# Substitutions in an antibody Fv directed at ChaB

The target is the putative cation transport regulator ChaB, or one domain of it: MPYKDNASLPDAVQHVLPEHAQAIYREAFNHAWEEYKHASDRRGDQGREETAHKVAWSAVKQTYKKGDDDKWHPK

The starting Fv, with heavy (HC) and light (LC) chains each numbered sequentially, is: VH: EVKLQQSGAELARPGTSVKLSCKASGYTFTSYSMQWIKQRPGQGLEWIGAVTPKSGDTRFSQKFKGKATLTADKSSSTAYMQLSSLSSEDSAVYFCARGPSAYSEYFLRGFDYWGQGTSVTVSA VL: DIVMTQSQKFMSTSIGDRVSITCKASQNVGLLLAWYQQKPGQSPKLLIYSATNRFTGVPDRFIGSESGTDFTLTISNMQSEDLADYFCQQSHRLPYAFGAGTKLELK

A model of the two together, with the target as the first chain:
């Protein structure tokens, strides 16, 4: 299911991502959620939501990196 | 083989503190979180909190803030939980469990390996 | 706080039966739902993560499914070693929360 705002993201995501990265995550997730609404669009019969989280993390990683503090910072 | 070896049973008086340990082996200690869970006899499981050993970052159930302190020693691959101001309600079995770190969809994983549990008994 | 409700505390079953254990979240938890098995005197063992994915070494007879906030663990051919307590757990919001458990017993 899509996320309406950053506050609705999973705790693990909110805990480690700064607000802008959370927005990137949410937008990428919501886009992928709609794109993968049919099982045939998903790899290995994995669920729609797991696929969308994978896409969202990939989007964040383009401009952010995980620091030694286990928080994510701009590259 | 992933293994979490917890310290032995504790018998403590009310108002004192105990420090429980959870020694990890068989995996890269700093690549996972360590979770702590309470189970009283005949009752369900309660999540206490977690520590991220790499940074020392912690998160807690609000109920256990001020009660539990979570730390990790990277050099010995050991996580610790200190319980303070003990009362009879703290009598329980306490588990450590390995959890995911949030850096990919792997945060969707559950608590995949658990320690054997440490019994804490608080009695006057 | 998110409450995880397992409405049946005990379930009587027979070897070979198909058994379904239910768990309802009070709010949307997405896929952040796991199932654990616990036998007397033992620590919990992870069975299912992400609502539907079997953890390594878990027999194919354990099937996780979901519909909205309703989650089900199904054992398709119950074996004697499956007699245990079963707990669901959400990790969407702090505090992470477990259901109260469902104990499978022989009829």

Nothing here is measured: all structures and effects on binding are computed.

## HC S33D, K54R and L108F

The first candidate, combining HC S33D, K54R and L108F, shows a predicted gain in affinity. In CDR-H2, HC R54 forms a salt bridge with target D70, where the lysine paired with D68, although it also approaches the positive target K66. In CDR-H3, HC F108 lies against target E50 and H53, as the leucine did. HC position 33 makes no lasting contact either way. The pose shifts, bringing HC E105 onto target W57 and drawing HC S55 off D70. No substitution can be credited individually, and all three are carried forward.

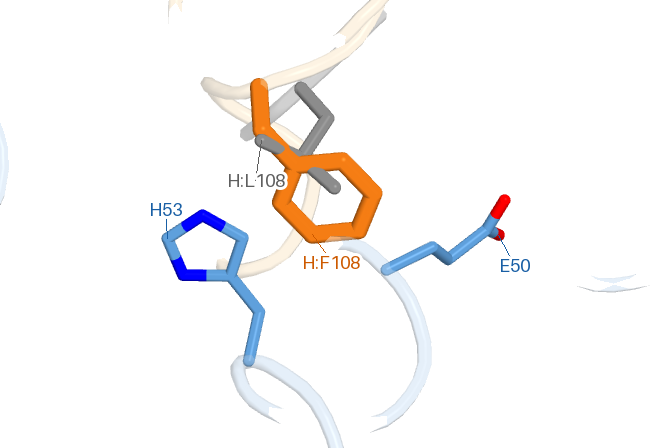
HC L108F beside target E50 and H53, with the old side chain in gray, the new in orange and target residues in blue. The close-ups each come from a single predicted structure, whose polar contacts are dashed; the discussion ignores those that don't recur across predictions.

## HC Y103F, F107R and R109H

When HC Y103F, F107R and R109H are made together in CDR-H3, predicted binding worsens greatly, and no reliable pose emerges. Beforehand, HC Y103 rests on target H15, V16 and D70, HC F107 sits among target P10, A12, V13, H53 and W57, and HC R109 pairs with target E50. Placing a charge in the largely nonpolar site of HC F107 is a plausible cause, though not an isolated one.

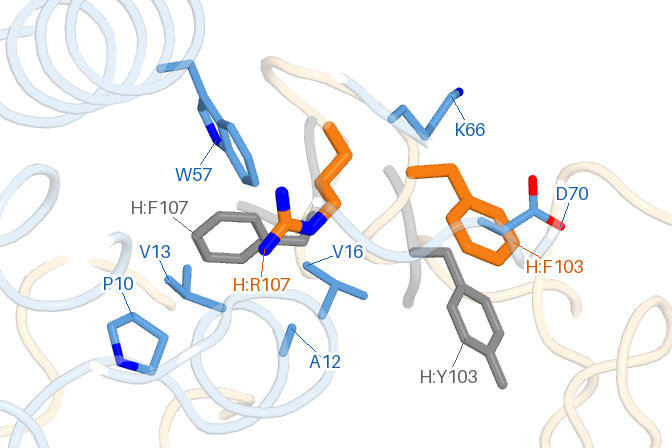
HC Y103F and F107R with target P10, A12, V13, V16, W57, K66 and D70.

## HC E105N

HC E105N is predicted to reduce binding sharply. The CDR-H3 glutamate lies against target W57, hydrogen-bonds to it through the backbone and forms a salt bridge with target K61. The shorter, neutral asparagine cannot supply that bridge, and the complex is no longer modelled with confidence.

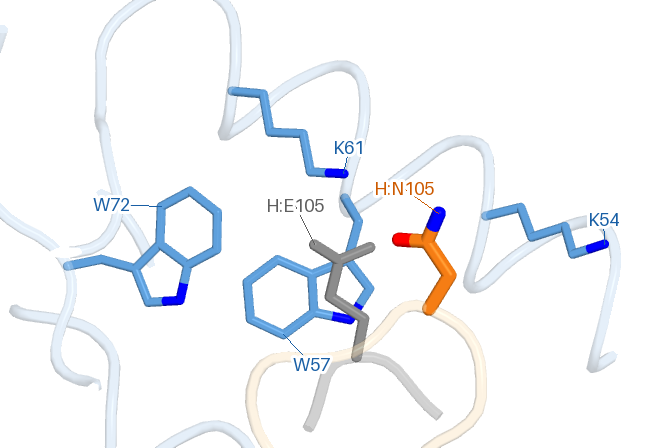
HC E105N with target K54, W57, K61 and W72.

## HC T52F

For the HC T52F variant, predicted affinity rises relative to the best design so far. The CDR-H2 threonine has no persistent contact, and the phenylalanine only grazes target D70. Meanwhile, LC Y49 and N53 lose contacts with target E50 and G47, respectively. These changes do not explain the gain. The substitution is kept.

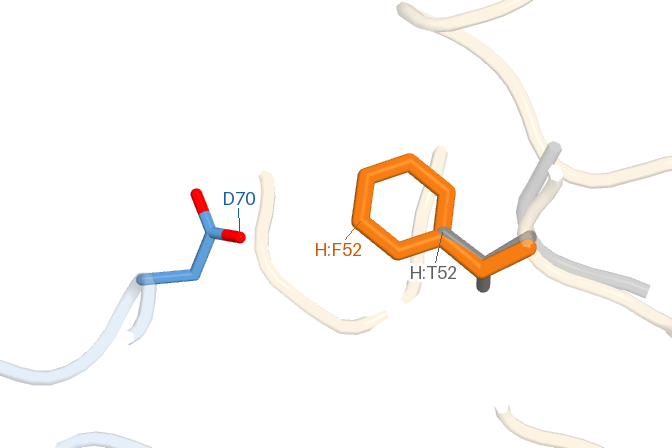
HC T52F beside target D70.

## HC E105M

Once HC E105M is introduced, the Fv is expected to bind more weakly. Methionine preserves the backbone hydrogen bond to target W57 and the packing against W57 and W72, but it only leans on target K61, where glutamate forms a salt bridge. This suggests that nonpolar contact cannot replace the charge pair.

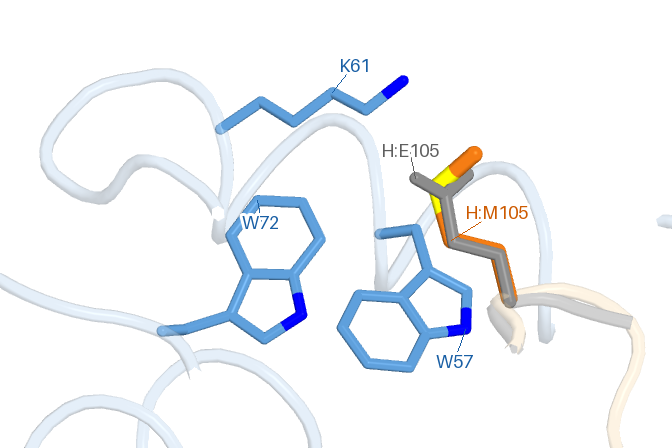
HC E105M with target W57, K61 and W72.

## HC E105Y, LC L31M and LC R93H

The combination of HC E105Y, LC L31M and LC R93H is computed to be strongly unfavorable. In a shifted pose, HC Y105 lies against target K54, giving up W57, W72 and the bridge to K61. In CDR-L1, LC M31 retains target E49 but loses W33. In CDR-L3, LC H93 keeps neither the arginine's salt bridge with target D11 nor its hydrogen bonds to the backbone of A7 and L9. Any of these losses may contribute.

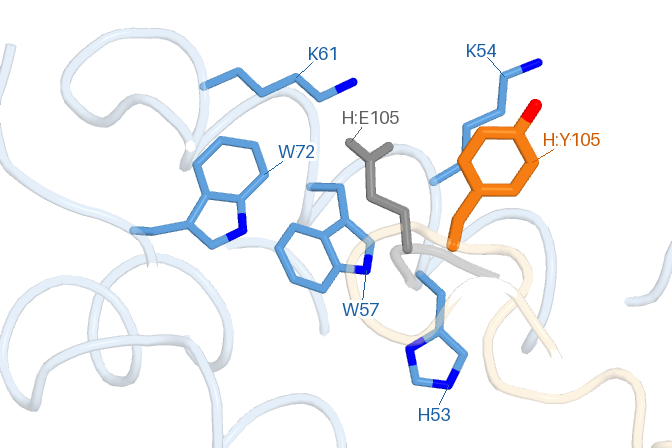
HC E105Y with target H53, K54, W57, K61 and W72.

## LC L32Q

LC L32Q brings a large predicted loss of affinity. The CDR-L1 leucine rests on target P10, whereas glutamine merely brushes target Y3, E49 and H53. HC E105 also loses its backbone hydrogen bond to target W57. A polar amide is probably a poor partner for the nonpolar proline ring.

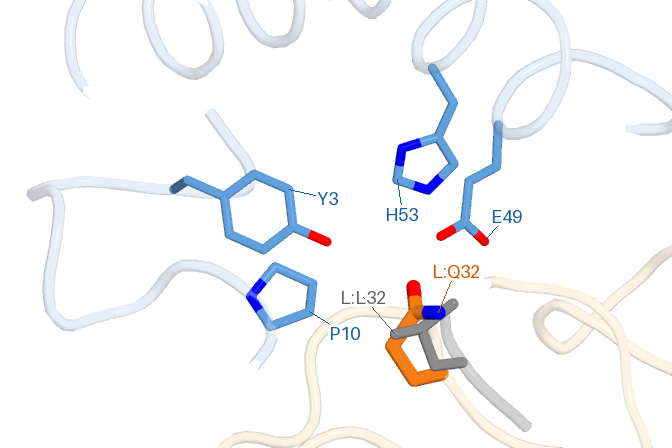
LC L32Q with target Y3, P10, E49 and H53.

## HC Y103S, HC F108L and LC L94T

With HC Y103S, HC F108L and LC L94T together, predicted binding holds roughly steady. The pose shifts, and HC S103 contacts target K66 and W72, leaving H15, V16 and D70 to HC F52. HC L108 loses hold of target E50 and H53, while LC T94 in CDR-L3 adds a side-chain hydrogen bond to target D11. Gains and losses may cancel, and the best design so far is unchanged.

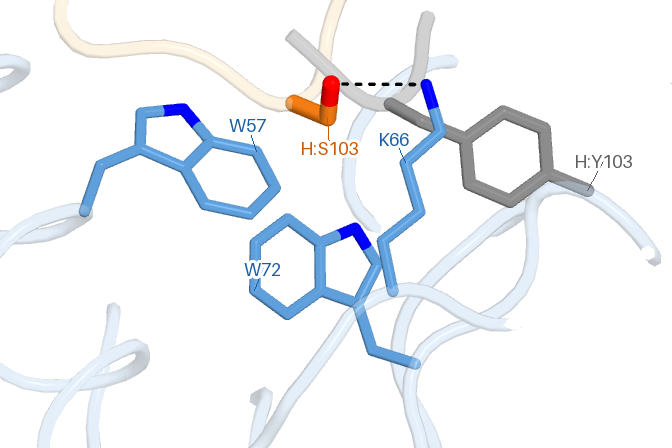
HC Y103S with target W57, K66 and W72, the old binder laid onto the new pose.

## HC F107L, LC L31I and LC R93M

HC F107L, LC L31I and LC R93M are jointly predicted to weaken binding severely, leaving no dependable pose. The candidate removes the aromatic ring between target P10 and W57, reshapes the side chain against target W33 and E49, and deletes a charge that pairs with target D11. Their separate costs are unknown.

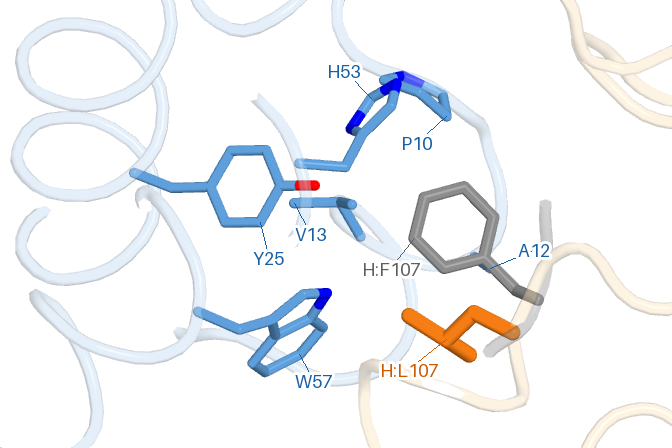
HC F107L with target P10, A12, V13, Y25, H53 and W57.

## HC F108Y

For HC F108Y, computed affinity rises. The ring still lies against target E50 and H53, and the tyrosine now also hydrogen-bonds to E50. Since the residues differ only by a hydroxyl, that bond is the likely source of the gain. Tyrosine suits a surface that offers both packing and a carboxylate, and it is carried forward.

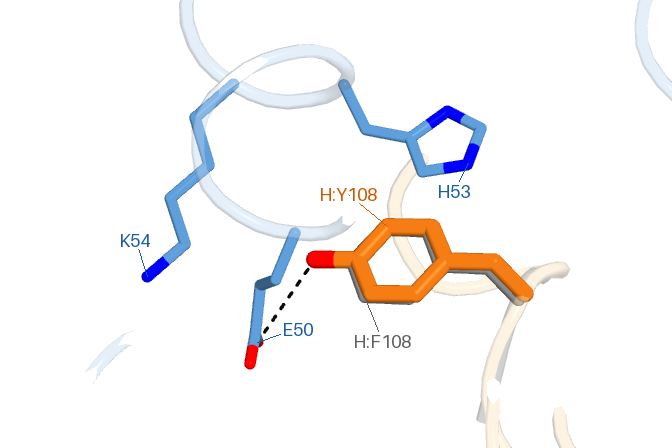
HC F108Y with target E50, H53 and K54.

## HC Y103D

Introducing HC Y103D makes the Fv a much weaker binder in the prediction. Tyrosine hydrogen-bonds to target H15, covers H15, V16 and D70, and makes a backbone hydrogen bond to K66. Aspartate retains only a glancing contact with K66, and the bond from HC E105 to target W57 disappears. A small acid presumably covers this patch poorly and may be repelled by target D70.

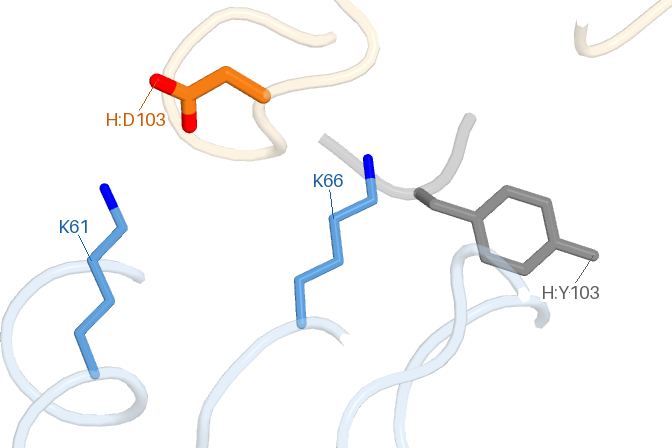
HC Y103D with target K61 and K66, the old binder laid onto the new pose.

## HC E105L

HC E105L is modelled as highly unfavorable for binding. Leucine keeps the packing and backbone bond with target W57 and reaches W72, but cannot pair with K61. LC R93 and L94 also lose their salt bridge and backbone bond, respectively, to target D11. As with methionine, hydrophobic contact seems not to compensate for the missing charge.

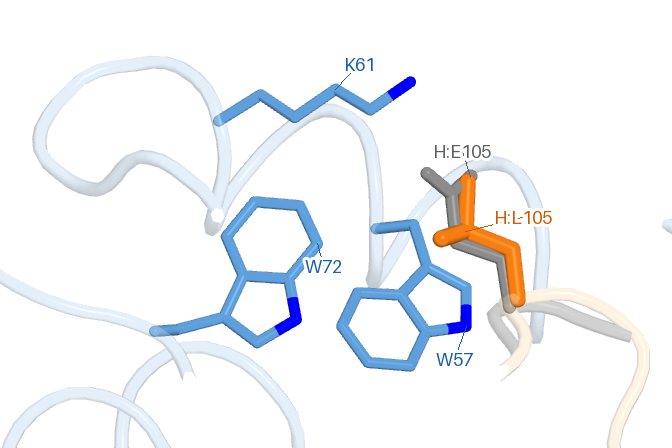
HC E105L with target W57, K61 and W72.

## HC Y103S

On its own, HC Y103S gives a predicted loss of affinity. Serine touches target V16 and D70 and forms hydrogen bonds with K66, D70 and W72, while HC S55 regains D70. However, contact with target H15 is lost, as are the bonds from HC E105 to target W57 and from LC H92 to target S8. The new polar contacts apparently do not make up for these losses.

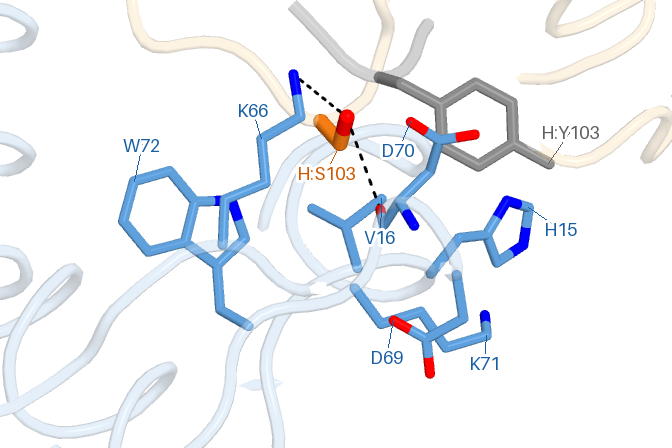
HC Y103S with target H15, V16, K66, D69, D70, K71 and W72.

## HC Y103D, HC E105N and LC L94N

Combining HC Y103D, HC E105N and LC L94N worsens predicted binding. HC D103 only skims target K61 and K66, HC N105 leaves target W57 and trades the K61 salt bridge for a hydrogen bond, and LC N94 keeps the backbone bond to target D11. The loss is milder than for either HC substitution alone. New contacts of HC F52 with target H15 and D70 may soften it, but the cause is unresolved.

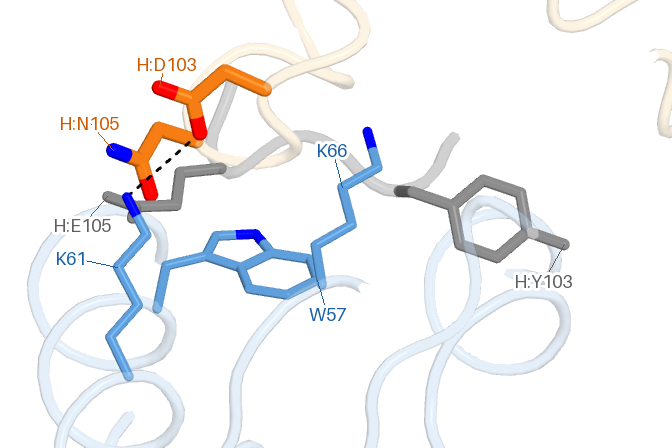
HC Y103D and E105N with target W57, K61 and K66, the old binder laid onto the new pose.

## HC A102G

HC A102G is predicted to leave binding essentially unchanged. Alanine and glycine at this CDR-H3 position both make only faint contact with target A12 and V16, so the methyl group probably contributes little. The alanine is retained.

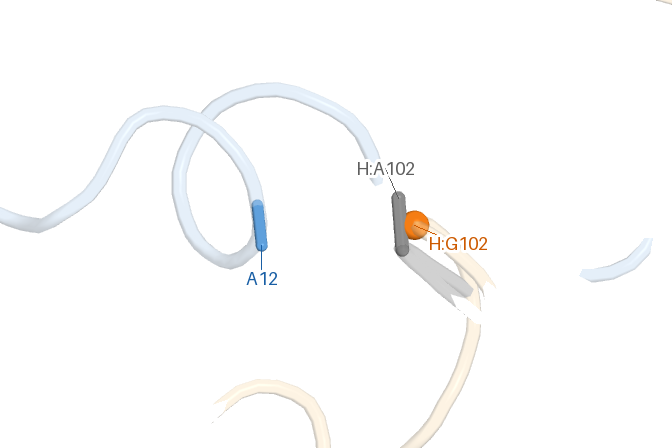
HC A102G beside target A12.

## HC Y103G

For the HC Y103G variant, expected affinity falls. Glycine loses the tyrosine's hydrogen bonds to target H15 and K66 and makes only marginal contact with V16, K66, D70 and W72. Together with the serine and aspartate results, this suggests that small residues leave the patch poorly covered.

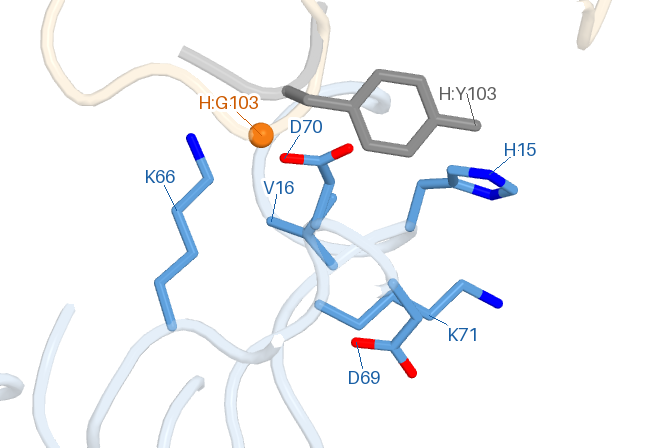
HC Y103G with target H15, V16, K66, D69, D70 and K71.

## The resulting design and the preferences of ChaB

The best design overall differs from the start by HC S33D, T52F, K54R and L108Y. It is predicted to bind far better, through a confidently modelled interface: VH: EVKLQQSGAELARPGTSVKLSCKASGYTFTSYDMQWIKQRPGQGLEWIGAVFPRSGDTRFSQKFKGKATLTADKSSSTAYMQLSSLSSEDSAVYFCARGPSAYSEYFYRGFDYWGQGTSVTVSA VL: DIVMTQSQKFMSTSIGDRVSITCKASQNVGLLLAWYQQKPGQSPKLLIYSATNRFTGVPDRFIGSESGTDFTLTISNMQSEDLADYFCQQSHRLPYAFGAGTKLELK

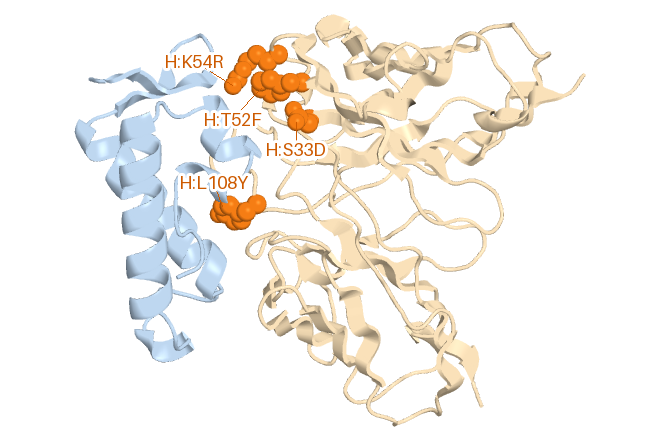
The final complex, with the target in pale blue, the binder in pale orange and side chains that differ from the start as orange spheres.

The predictions favor an interface built around CDR-H3, with tyrosine at HC 103 covering target H15, V16 and D70, glutamate at HC 105 lying on target W57 and pairing with K61, and tyrosine at HC 108 meeting target E50 and H53. Nonpolar leucine is preferred to glutamine at LC 32, against target P10. Phenylalanine at HC 52 is favored for unclear reasons, while HC 102 tolerates alanine or glycine.

Other positions are changed only in combination, so their support is weaker. They suggest keeping phenylalanine at HC 107 between target P10 and W57, leucine at LC 31 against target W33, and arginines at HC 54, HC 109 and LC 93 opposite target D70, E50 and D11, respectively. The changes the predictions most clearly advise against are removing the charge at HC 105, placing a small or acidic residue at HC 103, and setting a polar side chain against target P10.